User: The target is Cx9C motif-containing protein 4, mitochondrial, from Agaricomycotina.

Target sequence: MSLILLYFSACALQSCLNKHTYTPEKCSTHMRDLYQCCAEFYESTGDKGESTACPMPNVTRRWLKSHPPDAVK

Starting nanobody, numbered sequentially along the chain: QVQLVESGGGLVQPGGRLRLSCAASGFPSIFAVIQWYRQSPGTERELVAAITLLGGTTDYGDSVKGRFTISRDNAKTTVYLEMNSLKPEDTATYYCSAVEMLTRYWGRGTQVTVSS

Computed backbone of the complex, before any changes:
């Protein structure tokens, strides 16, 4: 997992939120894409990697569990 | 764990100004959107201003555009609503709201009363 992909996902989310400041829930797919990248980053680094774009490892994993791909459409 | 605390409300004369503050804490990520809502008795809550915490992009409702300004401090822990040229119809309870990780949080509100 490269930090470049994580960065692109974070930029996509921020662009979406800038467009939808009144309705940020429209950005749910971008949010899930980012946090999936975060989980893969943590897995590849044994939770030792850090990125400001990512919540803490346990928060990331809990969120993904409660927001499966079908739930964010 | 996410907490939103509004302050700065009060009584002001028409044409006056007020600055509301929303102290925000406990966000698990940097991608919060902060919004100000207002509500008068017998009406639905009205979204009047919004800001993305990262990047600081703003938007406003038509009824307040040009009179209200939403901003945040450099630490992104406090969001402000500068209210100018206040009118009696601006009288409402003003609520700070945040959307973060698809969860919506609300503060308790602060009262703004515009009257002679």

Model: All structures and binding effects discussed here are predictions, and none has been measured.

User: The first mutant gives the binder phenylalanine in place of Val33, tryptophan in place of Asp59, and tyrosine in place of both Val99 and Met101. What happens?

Model: Predicted binding is greatly reduced, and the start remains the working design. There, Val33 and Val99 meet the target's Pro24, Asp59 lies against its Tyr22, and Met101 reaches its Tyr35, Pro55, Val59 and Trp63. The mutant cannot be placed reliably, so its contacts are unknown, but the added rings may crowd these sites.

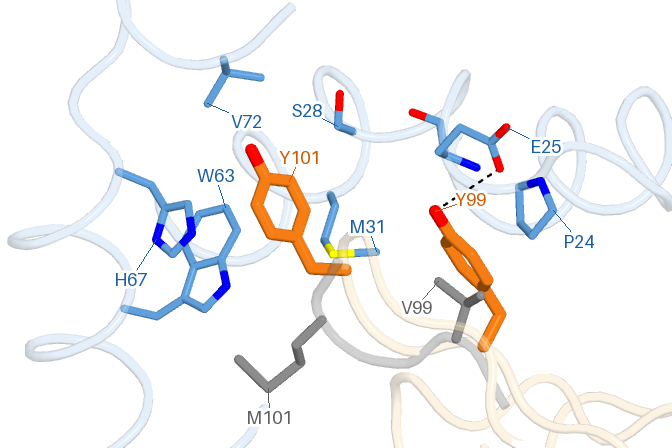
Tyr99 and Tyr101 near the target's Pro24, Met31 and Trp63, with old side chains gray, new ones orange and target residues blue. In every panel, a dashed line is a polar contact in that particular model; the description keeps to bonds found in a majority of the models.

User: What about isoleucine in place of Pro28, arginine in place of Phe31 and tryptophan in place of Met101?

Model: This scores far below the working design, with no dependable bound structure. Pro28 only grazes the target, but Phe31, in CDR1, rests on a nonpolar patch formed by the target's Ala10, Leu13, Leu17, Leu34 and Ala53. A charge there is probably costly, although the other changes could contribute.

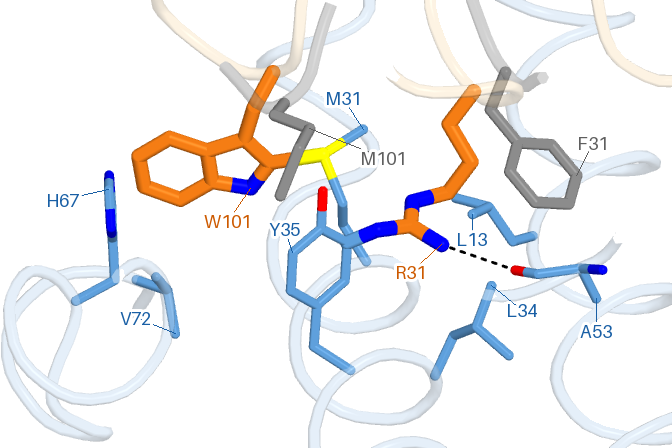
Arg31 and Trp101 with the target's Leu13, Met31, Leu34 and Tyr35.

User: Suppose we put threonine in place of Ser29, asparagine in place of Phe31, isoleucine in place of Ala50 and valine in place of Leu102.

Model: Computed binding drops sharply, and the binder's placement is uncertain. Ser29 is marginal, whereas Ala50 sits against the target's Thr21 and Tyr22, and Leu102 against its Ser28, Met31 and Trp63. Isoleucine might crowd the first site, valine underfill the second, and asparagine cover Phe31's patch poorly.

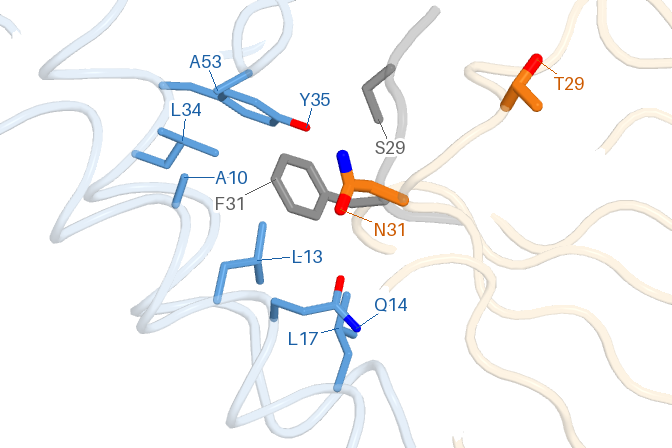
Asn31 and Thr29, overlaid on the earlier pose, near the target's Leu13, Leu17 and Tyr35.

User: And leucine in place of both Ile30 and Met101, with valine in place of Leu54?

Model: By the model, it is much less likely to bind, and no clear pose emerges. In the working design, Ile30 brushes the target's Thr52 and Ala53, and Leu54 touches its Gln14. All the changes stay nonpolar, so shape may matter, perhaps that of the flexible, unbranched Met101 in CDR3.

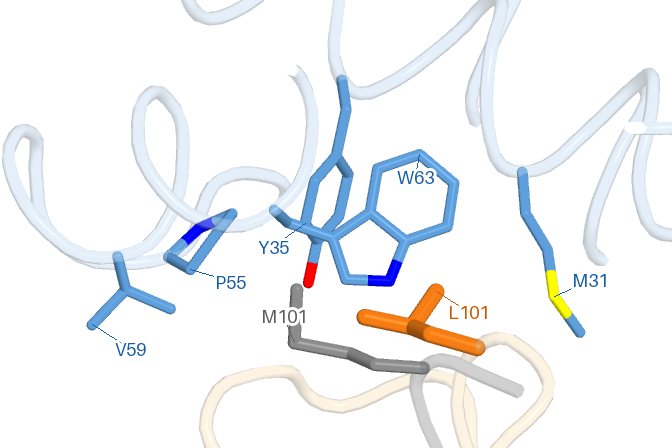
Leu101 with the target's Tyr35, Pro55, Val59 and Trp63.

User: How does the binder fare with aspartate in place of Leu54, phenylalanine in place of Met101 and methionine in place of Leu102?

Model: It scores far below the working design and lacks a trustworthy pose. The changes bring a charge near the target's Gln14 and reshape both residues that meet its Trp63. Every mutant lacking Met101 so far does badly, but each carries other changes too.

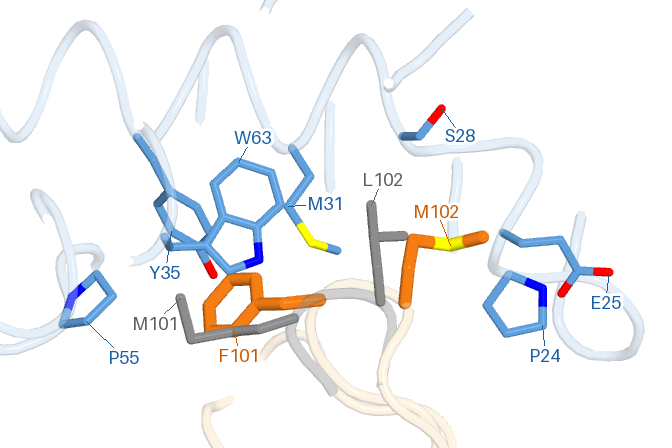
Phe101 and Met102, overlaid on the earlier pose, near the target's Met31, Tyr35 and Trp63.

User: What does phenylalanine in place of the binder's Thr52 do alone?

Model: Predicted binding is heavily reduced, and the model cannot settle on a complex. This CDR2 threonine touches the target's Leu17 and hydrogen-bonds to its Asn18. Phenylalanine has no hydroxyl and is much larger, which suggests that the site prefers something compact and polar.

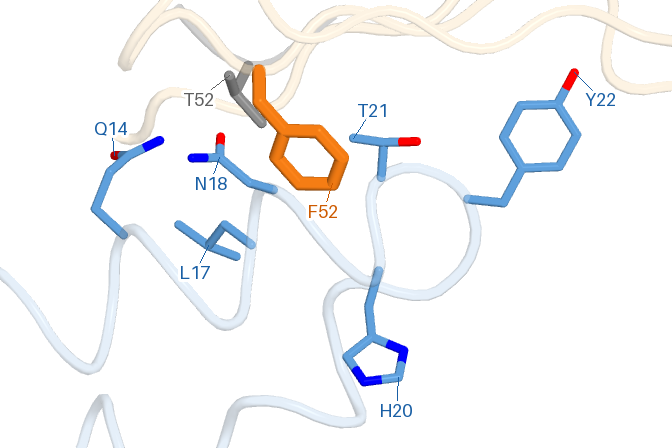
Phe52, overlaid on the earlier pose, beside the target's Leu17, Asn18 and Thr21.

User: Take valine in place of Pro28, proline in place of Ile30, histidine in place of Leu54 and isoleucine in place of Leu102.

Model: Computed binding goes down a long way, with no reliable pose. Pro28 and Ile30 hardly reach the target, but moving a proline could reshape CDR1 beside Phe31. Isoleucine also branches nearer the backbone than leucine and may fit the target's Met31 and Trp63 less well. The causes cannot be separated.

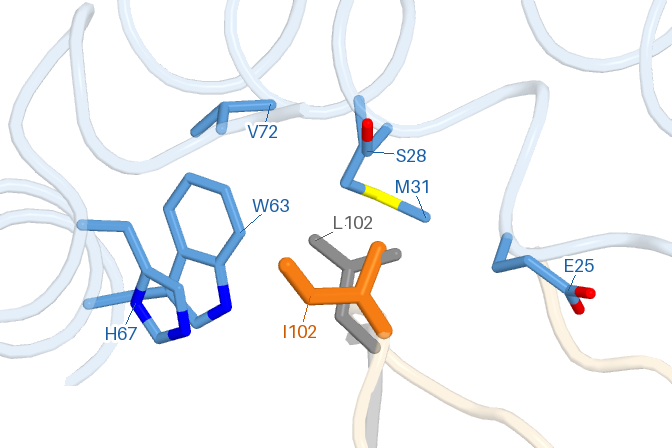
Ile102 with the target's Ser28, Met31 and Trp63.

User: What comes of isoleucine in place of Val33, serine in place of Gly55, lysine in place of Asp59 and methionine in place of Val99?

Model: Predicted binding is improved, and this becomes the working design. Gly55 has no lasting contact, whereas Ser55, in CDR2, hydrogen-bonds to the target's Gln14 and Asn18, whose amides suit a hydroxyl. Ile33, Lys59 and Met99 keep their predecessors' partners. Serine is a plausible source of the gain, though it is not tested alone.

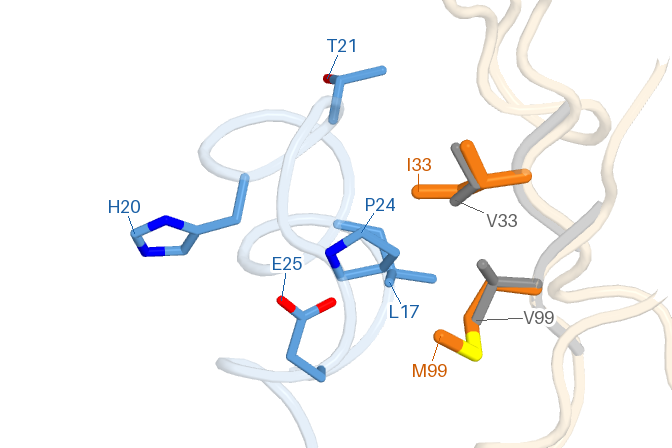
Ile33 and Met99 near the target's Leu17, Thr21 and Pro24.

User: From there, what about threonine in place of Ser55, isoleucine in place of Thr57 and phenylalanine in place of Met99?

Model: Predicted binding is essentially unchanged, so the working design stays. Thr55 preserves serine's hydrogen bonds, and Phe99 extends beyond the target's Pro24 to its Glu25 and Met31. However, Ile57 cannot make Thr57's hydrogen bond to the target's Asn18, and the binder's Thr52 loses touch with the target's Leu17. Gains and losses may cancel.

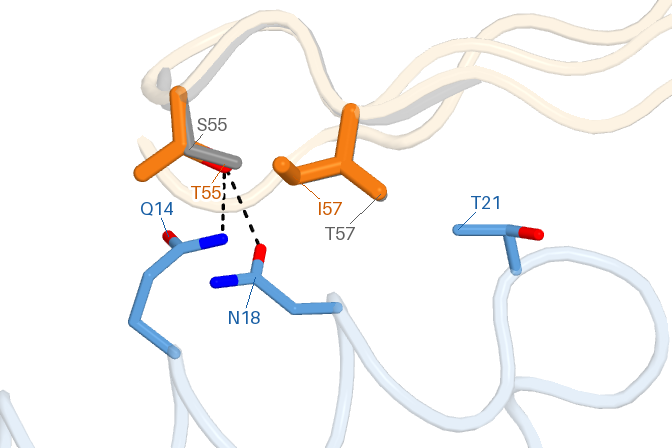
Thr55 and Ile57 with the target's Gln14, Asn18 and Thr21.

User: And aspartate in place of Ile30, serine in place of Phe31 and valine in place of Thr57?

Model: The mutant is far less likely to bind, by the model, and its position is unresolved. Serine would leave much of Phe31's nonpolar patch uncovered, with a new charge next door, while valine lacks the hydroxyl that Thr57 offers the target's Asn18. Any of these could contribute.

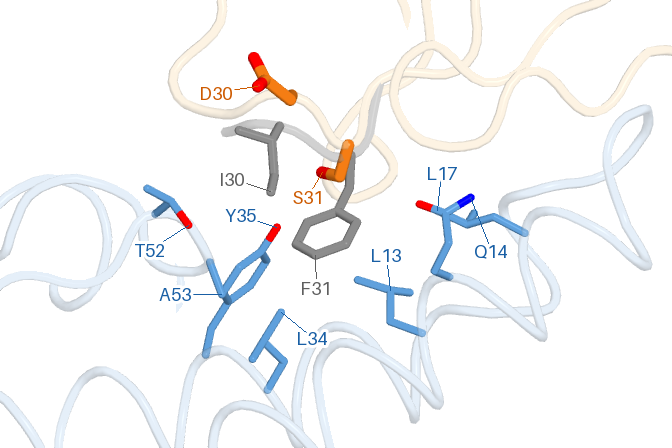
Ser31 and Asp30, overlaid on the earlier pose, near the target's Leu13, Leu34 and Ala53.

User: What if we restore valine in place of Ile33?

Model: Computed binding goes up, and valine is carried forward. Both side chains touch the target's Leu17, Thr21 and Pro24, so the contacts do not explain the difference. The smaller one may simply fit more comfortably, which suggests that the earlier gain comes from the changes accompanying Ile33.

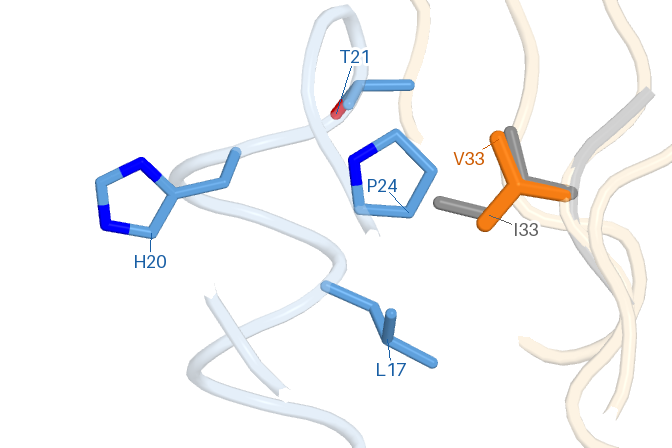
Val33 with the target's Leu17, Thr21 and Pro24.

User: Now take histidine in place of Thr57, aspartate in place of Lys59 and aspartate in place of Glu100.

Model: This scores above the working design and replaces it. Thr57 contacts only the target's Asn18, while His57 hydrogen-bonds to that residue's backbone and to the target's Thr21. Position 59 still meets the target's Tyr22, and position 100 still has no stable contact. Elsewhere, the binder's Leu47 gains a backbone hydrogen bond to that tyrosine, and Leu54 leaves the target's Gln14. Histidine's longer polar reach may help, but its effect is not isolated.

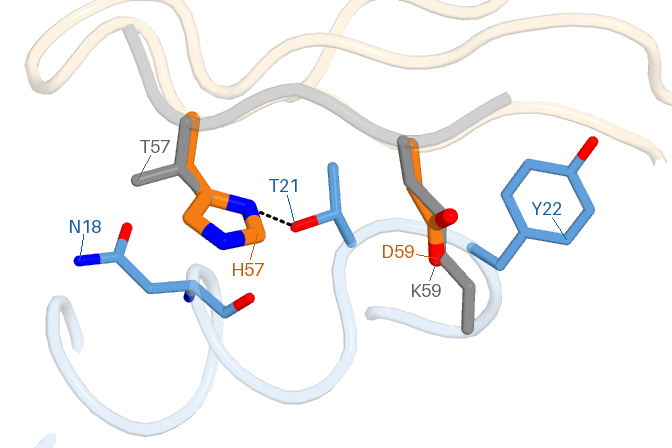
His57 and Asp59 with the target's Asn18, Thr21 and Tyr22.

User: What does histidine in place of Leu102 do?

Model: Predicted binding is strongly reduced. Leu102 touches the target's Glu25, Ser28, Met31 and Trp63. His102 adds a hydrogen bond to that serine but loses the glutamate and tryptophan. Farther away, the binder's Val33 loses the target's Thr21, and its Val48 loses a backbone hydrogen bond to the target's Tyr22. The new bond apparently cannot replace leucine's nonpolar fit.

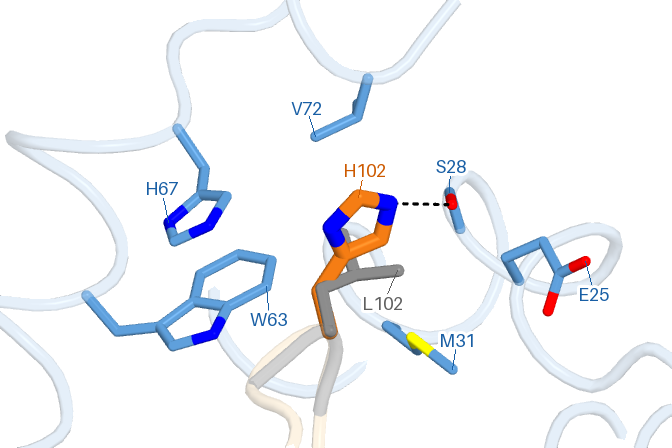
His102 with the target's Glu25, Ser28, Met31 and Trp63.

User: How about methionine in place of Ser29, leucine in place of Thr52, and tryptophan in place of both Phe31 and Leu102?

Model: Computed binding falls steeply, leaving no credible pose. Every change adds bulk, including at the contacts with the target's Leu17 and Trp63. Crowding is a reasonable guess, though no single change can be blamed.

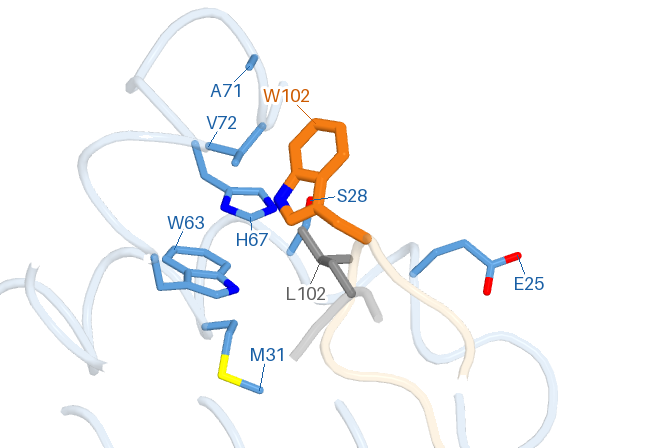
Trp102 with the target's Ser28, Met31 and Trp63.

User: What happens with proline in place of Ile30, leucine in place of Thr52, threonine in place of Ser55 and tyrosine in place of Met99?

Model: It scores far below the working design. Pro30 touches the target's Ala53, Tyr99 reaches its Met31, and the binder's Arg104 gains a salt bridge to its Glu25. But Leu52 trades the target's Thr21 for Asn18, and Thr55 makes no hydrogen bond to its Gln14. The binder's Val33 also loses the target's Leu17 and Thr21, and Val48 loses its bond to the target's Tyr22. These losses seem to outweigh the additions.

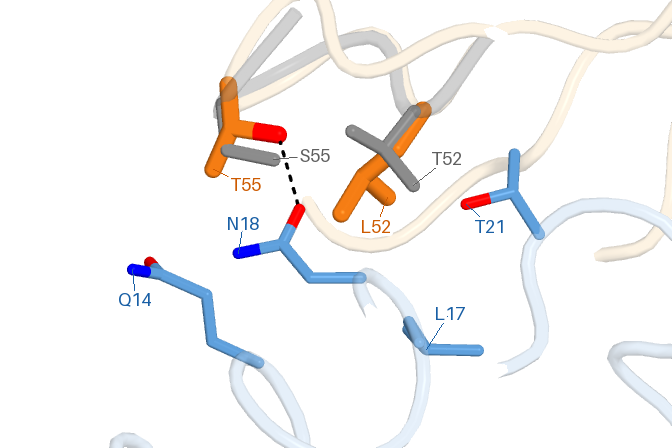
Leu52 and Thr55 with the target's Gln14, Leu17, Asn18 and Thr21.

User: And proline in place of Ser29, tryptophan in place of Phe31, leucine in place of Val33 and valine in place of Thr52?

Model: By the model, this is much less likely to bind, and no firm pose is found. The old residues at 31, 33 and 52 all meet the target's Leu17. Enlarging two and removing the third's hydroxyl may spoil that shared fit, while proline could distort CDR1.

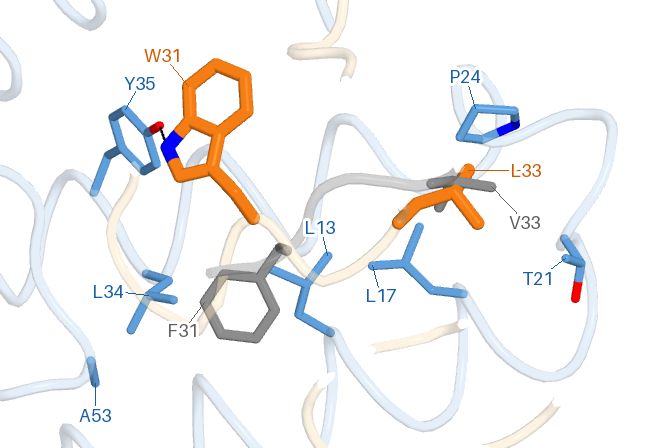
Trp31 and Leu33 near the target's Leu13, Leu17 and Pro24.

User: Which design comes out best overall?

Model: The one with serine in place of Gly55, histidine in place of Thr57, methionine in place of Val99 and aspartate in place of Glu100. Its predicted binding is far better than the start's, with a confidently modelled interface.

Final sequence: QVQLVESGGGLVQPGGRLRLSCAASGFPSIFAVIQWYRQSPGTERELVAAITLLSGHTDYGDSVKGRFTISRDNAKTTVYLEMNSLKPEDTATYYCSAMDMLTRYWGRGTQVTVSS

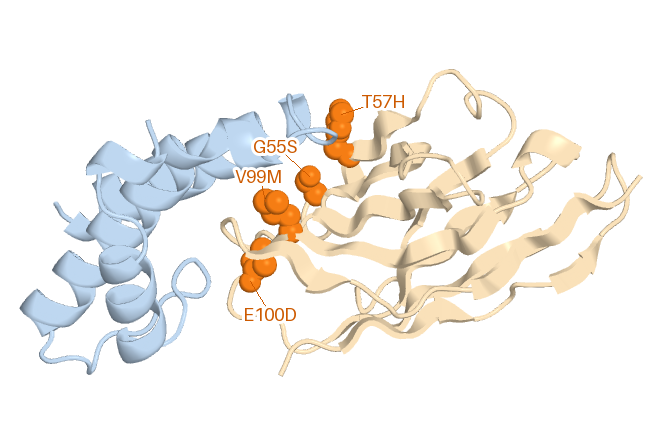
The whole final complex, with the target pale blue, the binder pale orange and side chains that differ from the start as orange spheres.

User: What does this target want from a binder?

Model: The predictions favor nonpolar side chains of the right shape on its helices: Phe31 on the patch around the target's Leu13, Leu17 and Leu34, and Met101 and Leu102 around its Met31 and Trp63. Val33 is preferred to isoleucine, and Met99 covers the target's Pro24 and Glu25. The evidence for Phe31 and Met101 comes only from combined changes.

Along the target's Gln14, Asn18 and Thr21, the model favors a compact Thr52 and hydrogen-bonding side chains such as Ser55 and His57. The target's Tyr22 is held by the binder's Gln35, Ala50, Asp59 and nearby framework.

The predictions argue against a bulky ring at binder position 52, histidine at 102 and, less directly, polar residues at 31. They favor preserving the fit around the target's Leu17, Tyr22 and Trp63 over adding contacts at its expense.